# A nanobody against a MazF family protein, substitution by substitution

The starting design is a 122-residue nanobody modelled against the strands and loops of its target, a MazF family transcriptional regulator from Bacillota.

Target sequence: MYNQGDIVLIPVPFSDLTNRKQRPVLIISNDDYNKITEDIVVVAITSQLRDLDYSVVIEGTNLEEGTLKTTSAVRADKVYTLSKNIVRKKFGRVNAEVIHDIQSKLNALKRGTRGSEL

Starting nanobody: QVQLQESGGGLVQPGGSLRLSCAASGFTFSNYWMSWVRQAPGEGREWVSDINDDGSLTYYADSVKGRFTIARDNVKNTLYLLMDSLKSDDTAVYYCARLELDADSSAESAYWGQGTQVTVSS

Numbering runs sequentially along each chain, without an antibody scheme. The nanobody's CDR3 loop makes most of the contacts, with L101 nestled among target I7, P24, L68 and F91. From CDR1, W33 leans on target K90 and F91, while D50 in CDR2 and E108 in CDR3 form salt bridges with target K89.

All structures and binding changes here are computed predictions, unconfirmed by experiment. At each step, a script makes substitutions in the parent sequence, meaning the best nanobody so far.

## Step 1: L101F+A103S

Q: What do a larger hydrophobe and an added hydroxyl do in CDR3?

A: The pair is computed to be strongly unfavorable. L101 fits among four target side chains and pairs its backbone with target T67 and K69, while A103 rests on target I45, T46 and S47. The variant has no reliable placement, but a rigid ring may be too bulky for leucine's site.

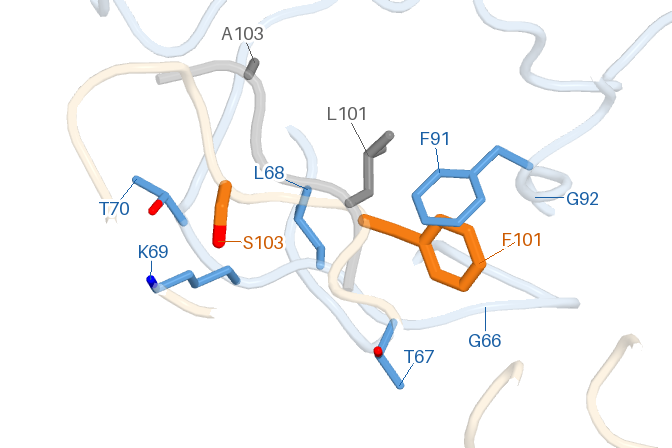
L101F+A103S overlaid on the parent pose, with old side chains gray, new ones orange and target residues, including L68 and F91, blue. These views use one predicted model apiece and draw its polar contacts as dashes; the text goes by what most predictions agree on, which may be fewer bonds.

## Step 2: N31Y+Y32N+A107Q

Q: What if two CDR1 residues trade places and position 107 grows?

A: The result is computed to be highly unfavorable, with no dependable bound structure. In the parent sequence, N31 only grazes the target, Y32 rests on target T67, and A107 fits against target L9, Q22, R23 and P24. Glutamine could crowd that spot, though losing Y32 may also matter.

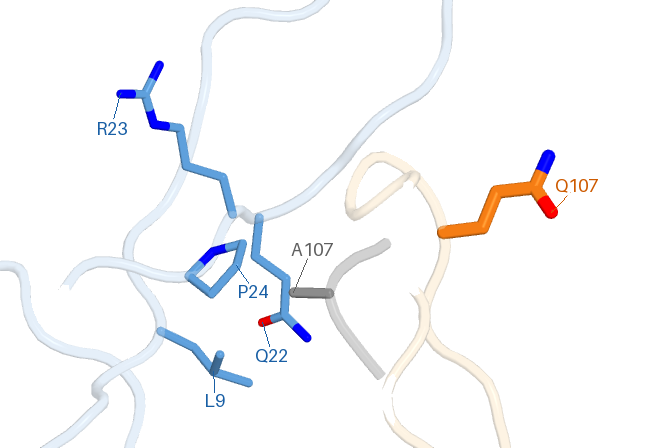
A107Q superimposed on the parent pose beside target L9, Q22, R23 and P24.

## Step 3: S106D+A107G+E108F

Q: How does rewriting three consecutive CDR3 residues fare?

A: It is computed to be favorable, and all three substitutions enter the parent sequence. D106 keeps the backbone hydrogen bond to target Q22 and adds side-chain bonds to the backbone of target K21 and Q22. G107 gives up alanine's packing, and A103 loses its contact with target S47.

F108 stays against target F91 but sheds glutamate's contact with target L9 and salt bridge to K89. Aromatic packing and the new hydrogen bonds may outweigh these losses, though their shares cannot be separated.

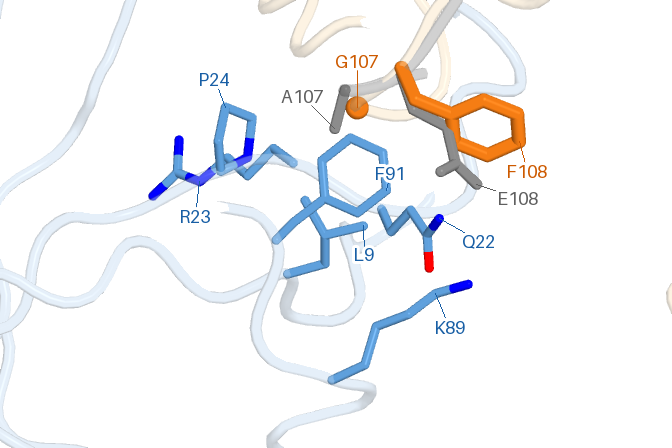
A107G+E108F with target L9, Q22, P24, K89 and F91.

## Step 4: D50G+Y59F

Q: What follows when CDR2 drops a carboxylate and a hydroxyl?

A: This is computed to be very unfavorable, leaving the pose uncertain. Glycine cannot make D50's salt bridge to target K89, and phenylalanine lacks the hydroxyl that bonds Y59 to the backbone of target K90. Either loss could be responsible.

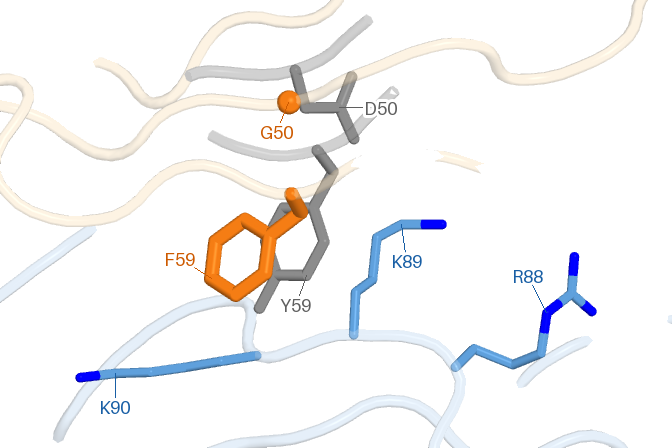
D50G+Y59F near target R88, K89 and K90.

## Step 5: E100Y+G107V

Q: How does CDR3 respond to tyrosine and valine?

A: Together they are computed to be strongly unfavorable. E100 lies against target K69, and G107 skims target L9, Q22, P24 and F91. No trustworthy complex emerges, possibly because branched valine needs more room than the loop allows.

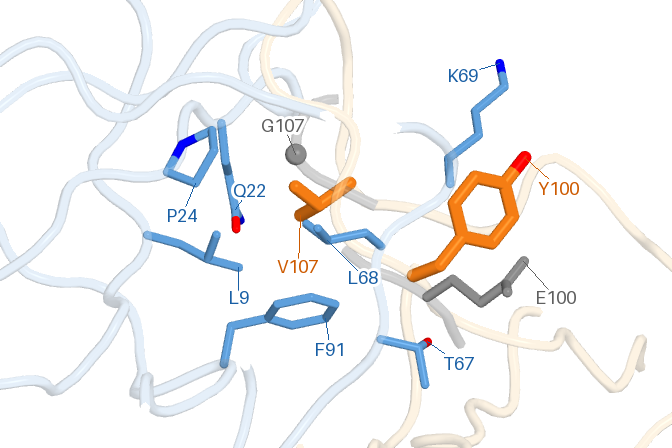
E100Y+G107V among target L9, Q22, P24 and K69.

## Step 6: Y32F+D102G

Q: What does trimming positions 32 and 102 do?

A: The trimming is computed to be highly unfavorable, and the new contacts are unresolved. Y32 normally meets target T67, and D102 meets target K69. Glycine removes an acid beside that lysine and may loosen the loop, but the missing tyrosine hydroxyl could contribute too.

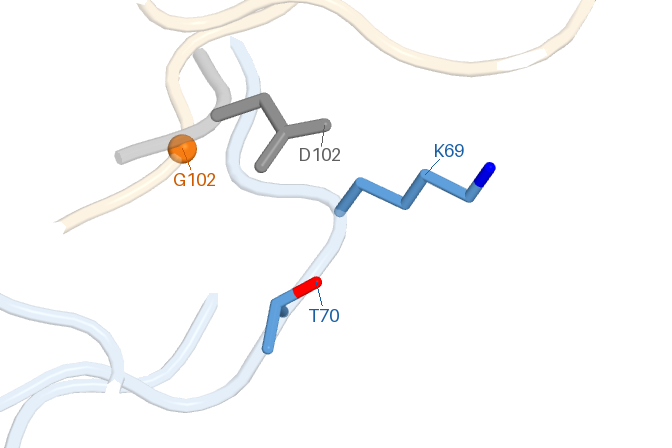
D102G beside target K69 and T70.

## Step 7: L99R+G107L+F108L

Q: What happens when three residues facing target F91 change together?

A: The combination is computed to be very unfavorable. L99 and F108 both press on that ring in the parent sequence, with G107 close by. The variant cannot be placed reliably; a charge at 99 or bulk at 107 plausibly disrupts this nonpolar cluster.

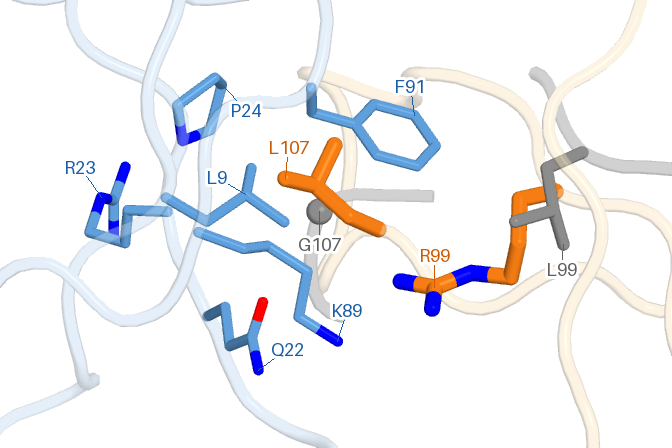
L99R+G107L with target L9, P24, K89 and F91.

## Step 8: D53H+Y59W

Q: How do histidine and tryptophan fare in CDR2?

A: They are computed to be unfavorable. H53 still touches target E65 but loses aspartate's hydrogen bond to the backbone of target G66. W59 merely brushes target K90, giving up tyrosine's hydrogen bond there and its packing on target K89. These losses seem to outweigh A103 regaining contact with target S47.

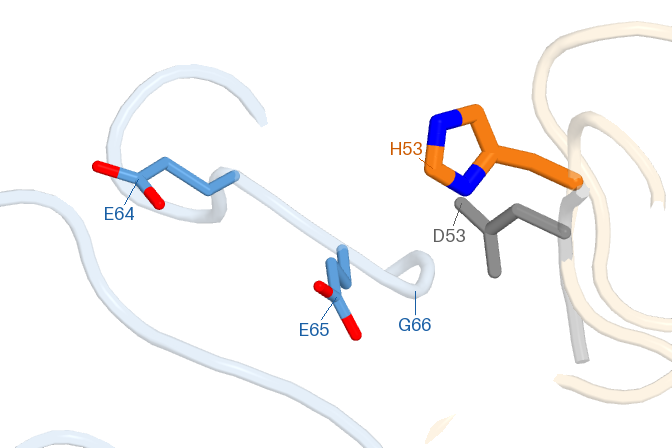
D53H next to target E64, E65 and G66.

## Step 9: L57Y+E100L+D106T

Q: What comes of adding a ring at 57 and replacing two acids?

A: This set is computed to be unfavorable. Y57 loses leucine's contact with target K90, and T106 retains only the backbone bond to target Q22. L100 touches target T67 as well as K69, and the N31 backbone gains a bond to target T67, apparently too little to compensate.

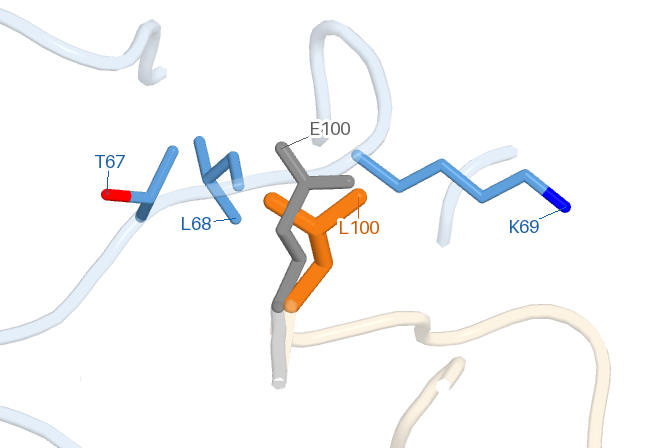
E100L alongside target T67, L68 and K69.

## Step 10: S105Y+S109R

Q: What if two CDR3 serines become large residues?

A: The enlargement is computed to be strongly unfavorable, with no credible pose. S105 lightly touches target R20 and Q22, while S109 sits against target K69. Arginine could repel that lysine, and tyrosine may not fit the loop.

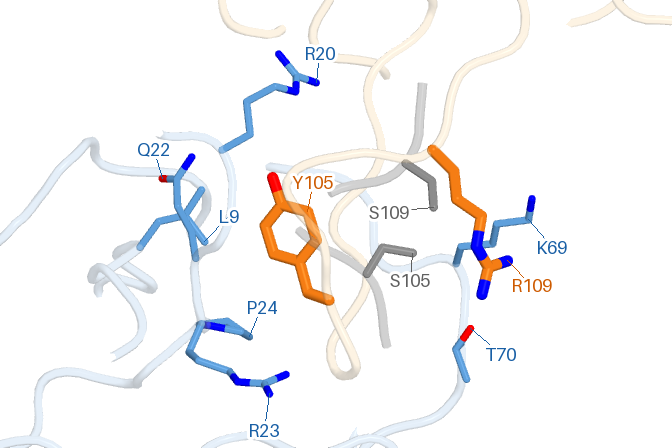
S105Y+S109R with target R20, Q22 and K69.

## Step 11: W33F+D106G

Q: What do a smaller ring at 33 and glycine at 106 bring?

A: The pair is computed to be strongly favorable and joins the parent sequence. F33 keeps tryptophan's contact with target F91 and exchanges target K90 for G66. G106 loses aspartate's hydrogen bonds and only skims target R20, K21 and Q22, while D53 stops packing against target E65.

The contacts alone do not explain so large a gain. The smaller ring may seat better, or glycine may relax the loop.

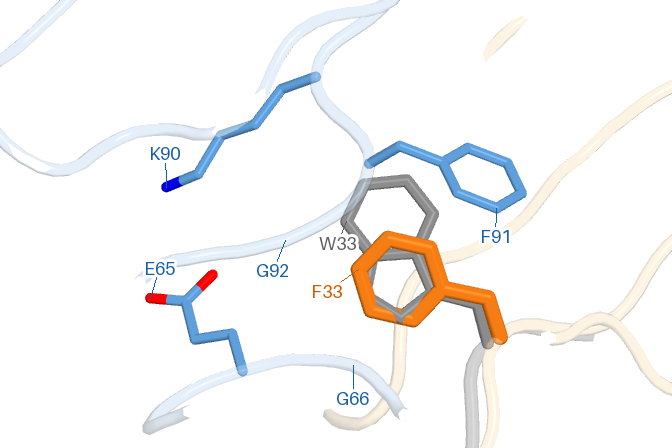
W33F among target E65, G66, K90, F91 and G92.

## Step 12: Y32D+Y59Q+A103Q

Q: How does a polar substitution in each CDR fare?

A: The trio is computed to be very unfavorable and yields no convincing complex. It removes the rings that meet target T67 and K89, and puts a long side chain where A103 tucks against target P24 and T46. Lost packing and crowding are both plausible.

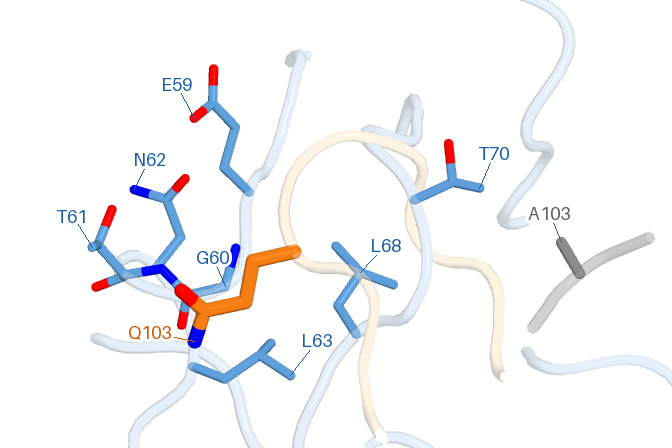
A103Q overlaid on the parent pose, with target T61, N62, L63 and L68.

## Step 13: Y32E+Y59R

Q: What if those two tyrosines become charged?

A: The change is computed to be highly unfavorable, and the binding geometry is unclear. Glutamate replaces the ring resting on target T67, while arginine would bring positive charge toward target K89 and K90, a likely mismatch.

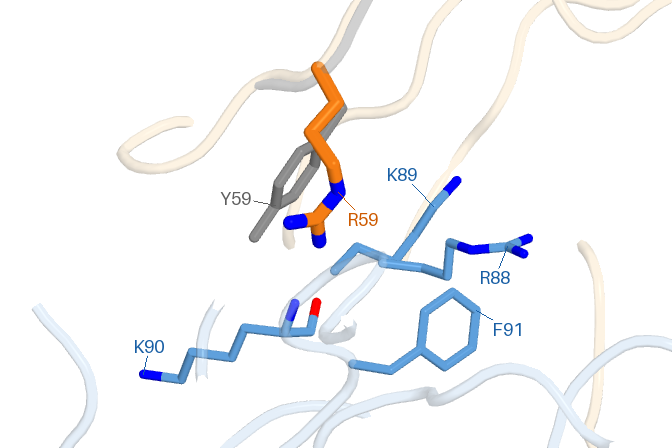
Y59R superimposed on the parent pose near target R88, K89 and K90.

## Step 14: Y59Q+E100Q

Q: What does glutamine do at both 59 and 100?

A: It is computed to be strongly unfavorable. Yet Q59 reproduces tyrosine's contacts with target K89 and K90, Q100 touches target T67 as well as K69, and F33 packs more widely. L99 does lose a backbone bond to target T67, but the contacts hardly explain the size of the drop. Tyrosine's ring or glutamate's charge may matter in itself.

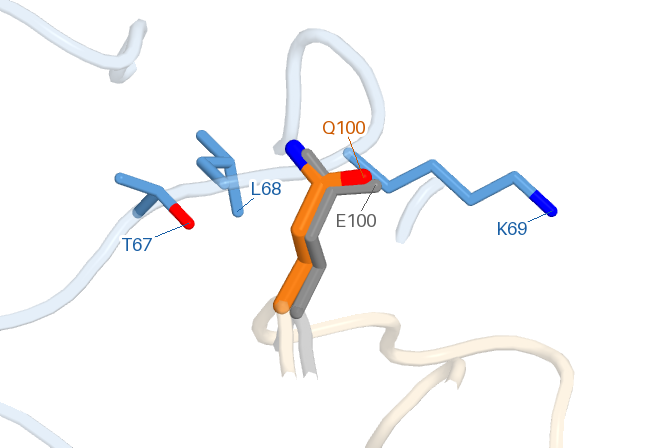
E100Q beside target T67, L68 and K69.

## Step 15: F33P+D53Q+D102S

Q: How does proline at 33 fare alongside two neutralized acids?

A: This variant is computed to be very unfavorable, with no settled pose. Replacing D53 should ease repulsion from target E65. However, the design also loses the F33 ring against target G66 and F91, and the D102 acid beside target K69, which may cost much more.

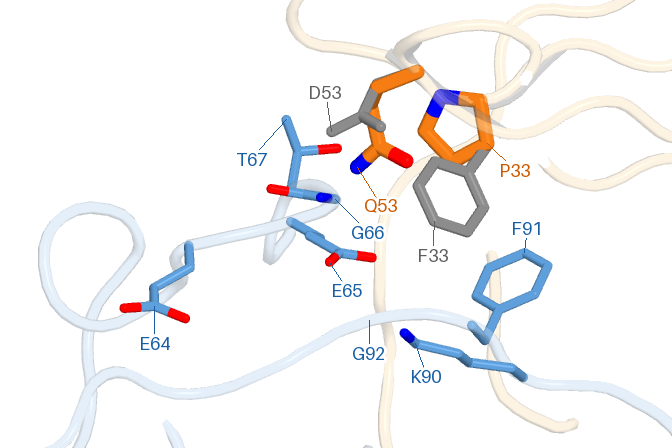
F33P+D53Q overlaid on the parent pose by target E65, G66 and F91.

## Step 16: Y59K+E100Y

Q: What results from lysine at 59 and tyrosine at 100?

A: The outcome is computed to be highly unfavorable. The new contacts are uncertain, but charge offers a possible reason: a positive group replaces the tyrosine against target K89 and K90, and a negative one disappears beside target K69.

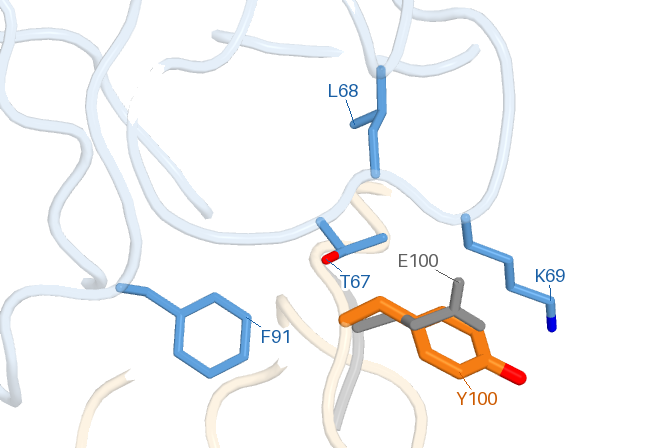
E100Y with target T67, L68, K69 and F91.

## Step 17: D53P+G106D

Q: What if position 53 loses an aspartate and 106 regains one?

A: The exchange is computed to be favorable, and both substitutions are carried forward. P53 packs against target E65, where aspartate had placed a like charge. D106 restores the hydrogen bonds to target K21 and Q22.

F33 also extends its packing to target E65, K90 and G92, although L99 loses its backbone bond to target T67. Reduced repulsion and added hydrogen bonding may both help.

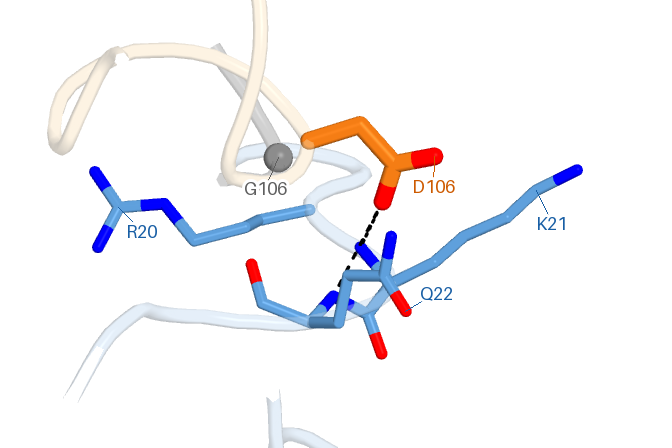
G106D beside target R20, K21 and Q22.

## Step 18: F33W+F108E

Q: How do the starting residues at 33 and 108 perform now?

A: Their return is computed to be strongly unfavorable. W33 gains a hydrogen bond to the backbone of target F91 but loses packing with target E65, G66 and G92. E108 still touches target F91 and recovers the salt bridge to K89. The fit of phenylalanine, at one or both positions, appears to count for more than these polar bonds.

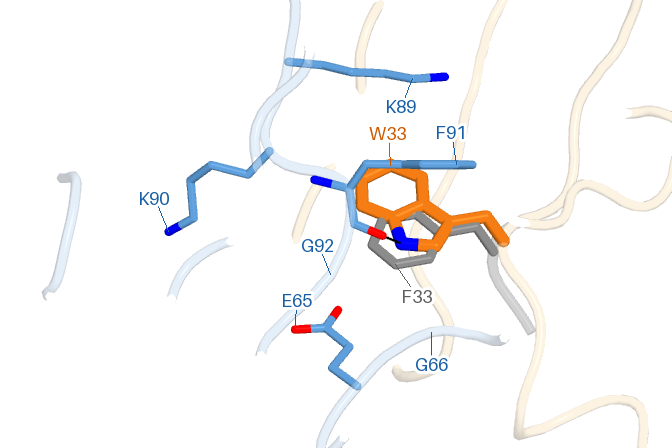
F33W among target E65, G66, K90, F91 and G92.

## Step 19: L101W+S105R

Q: What do tryptophan at 101 and arginine at 105 do?

A: They are computed to be very unfavorable, and no reliable complex results. Like phenylalanine earlier, tryptophan may overfill leucine's site among target I7, P24, L68 and F91. Arginine could also be repelled by target R20, which S105 lightly touches.

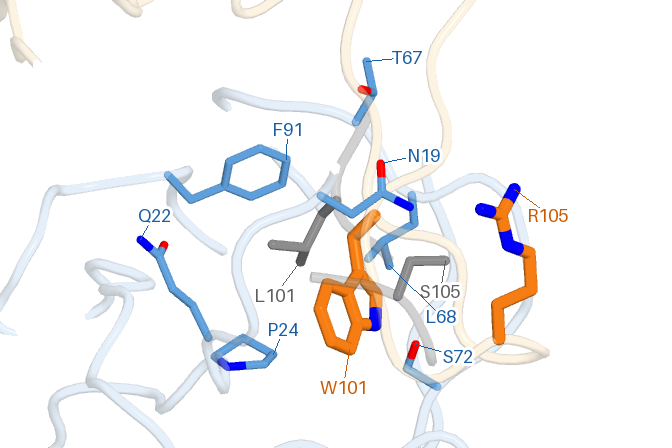
L101W+S105R superimposed on the parent pose with target Q22, P24, L68 and F91.

## The final design: W33F+D53P+S106D+A107G+E108F

The best design is the one from step 17. Relative to the start, it is computed to be strongly favorable, and its interface is predicted with confidence.

Final nanobody: QVQLQESGGGLVQPGGSLRLSCAASGFTFSNYFMSWVRQAPGEGREWVSDINPDGSLTYYADSVKGRFTIARDNVKNTLYLLMDSLKSDDTAVYYCARLELDADSDGFSAYWGQGTQVTVSS

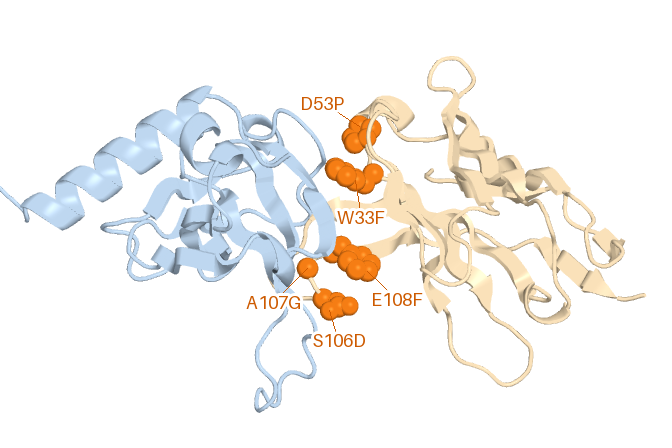
The final complex, with the target pale blue, the nanobody pale orange and side chains that differ from the start as orange spheres.

## What this target wants from a binder

The predictions favor a nonpolar cluster around target F91, built from nanobody F33, L99, L101 and F108, with the L101 backbone paired to target T67 and K69. Nearby, they favor small residues: alanine at 103 and glycine at 107. Because substitutions always come in groups here, each single-position preference is an inference.

Around that core, the favored designs set D50 against target K89, and E100 and D102 beside target K69. They keep Y32 on target T67, and L57 and Y59 at target K90. Uncharged P53 suits the surface at target E65. D106 can bond to the backbone of target K21 and Q22, although glycine there also features in a favorable step.

The predictions argue against aromatic rings at 101, bulky side chains at 103, 105 or 107, and replacing either tyrosine at 32 or 59. They also disfavor stripping away the acids that face the target's lysines, or adding positive charge beside its basic residues.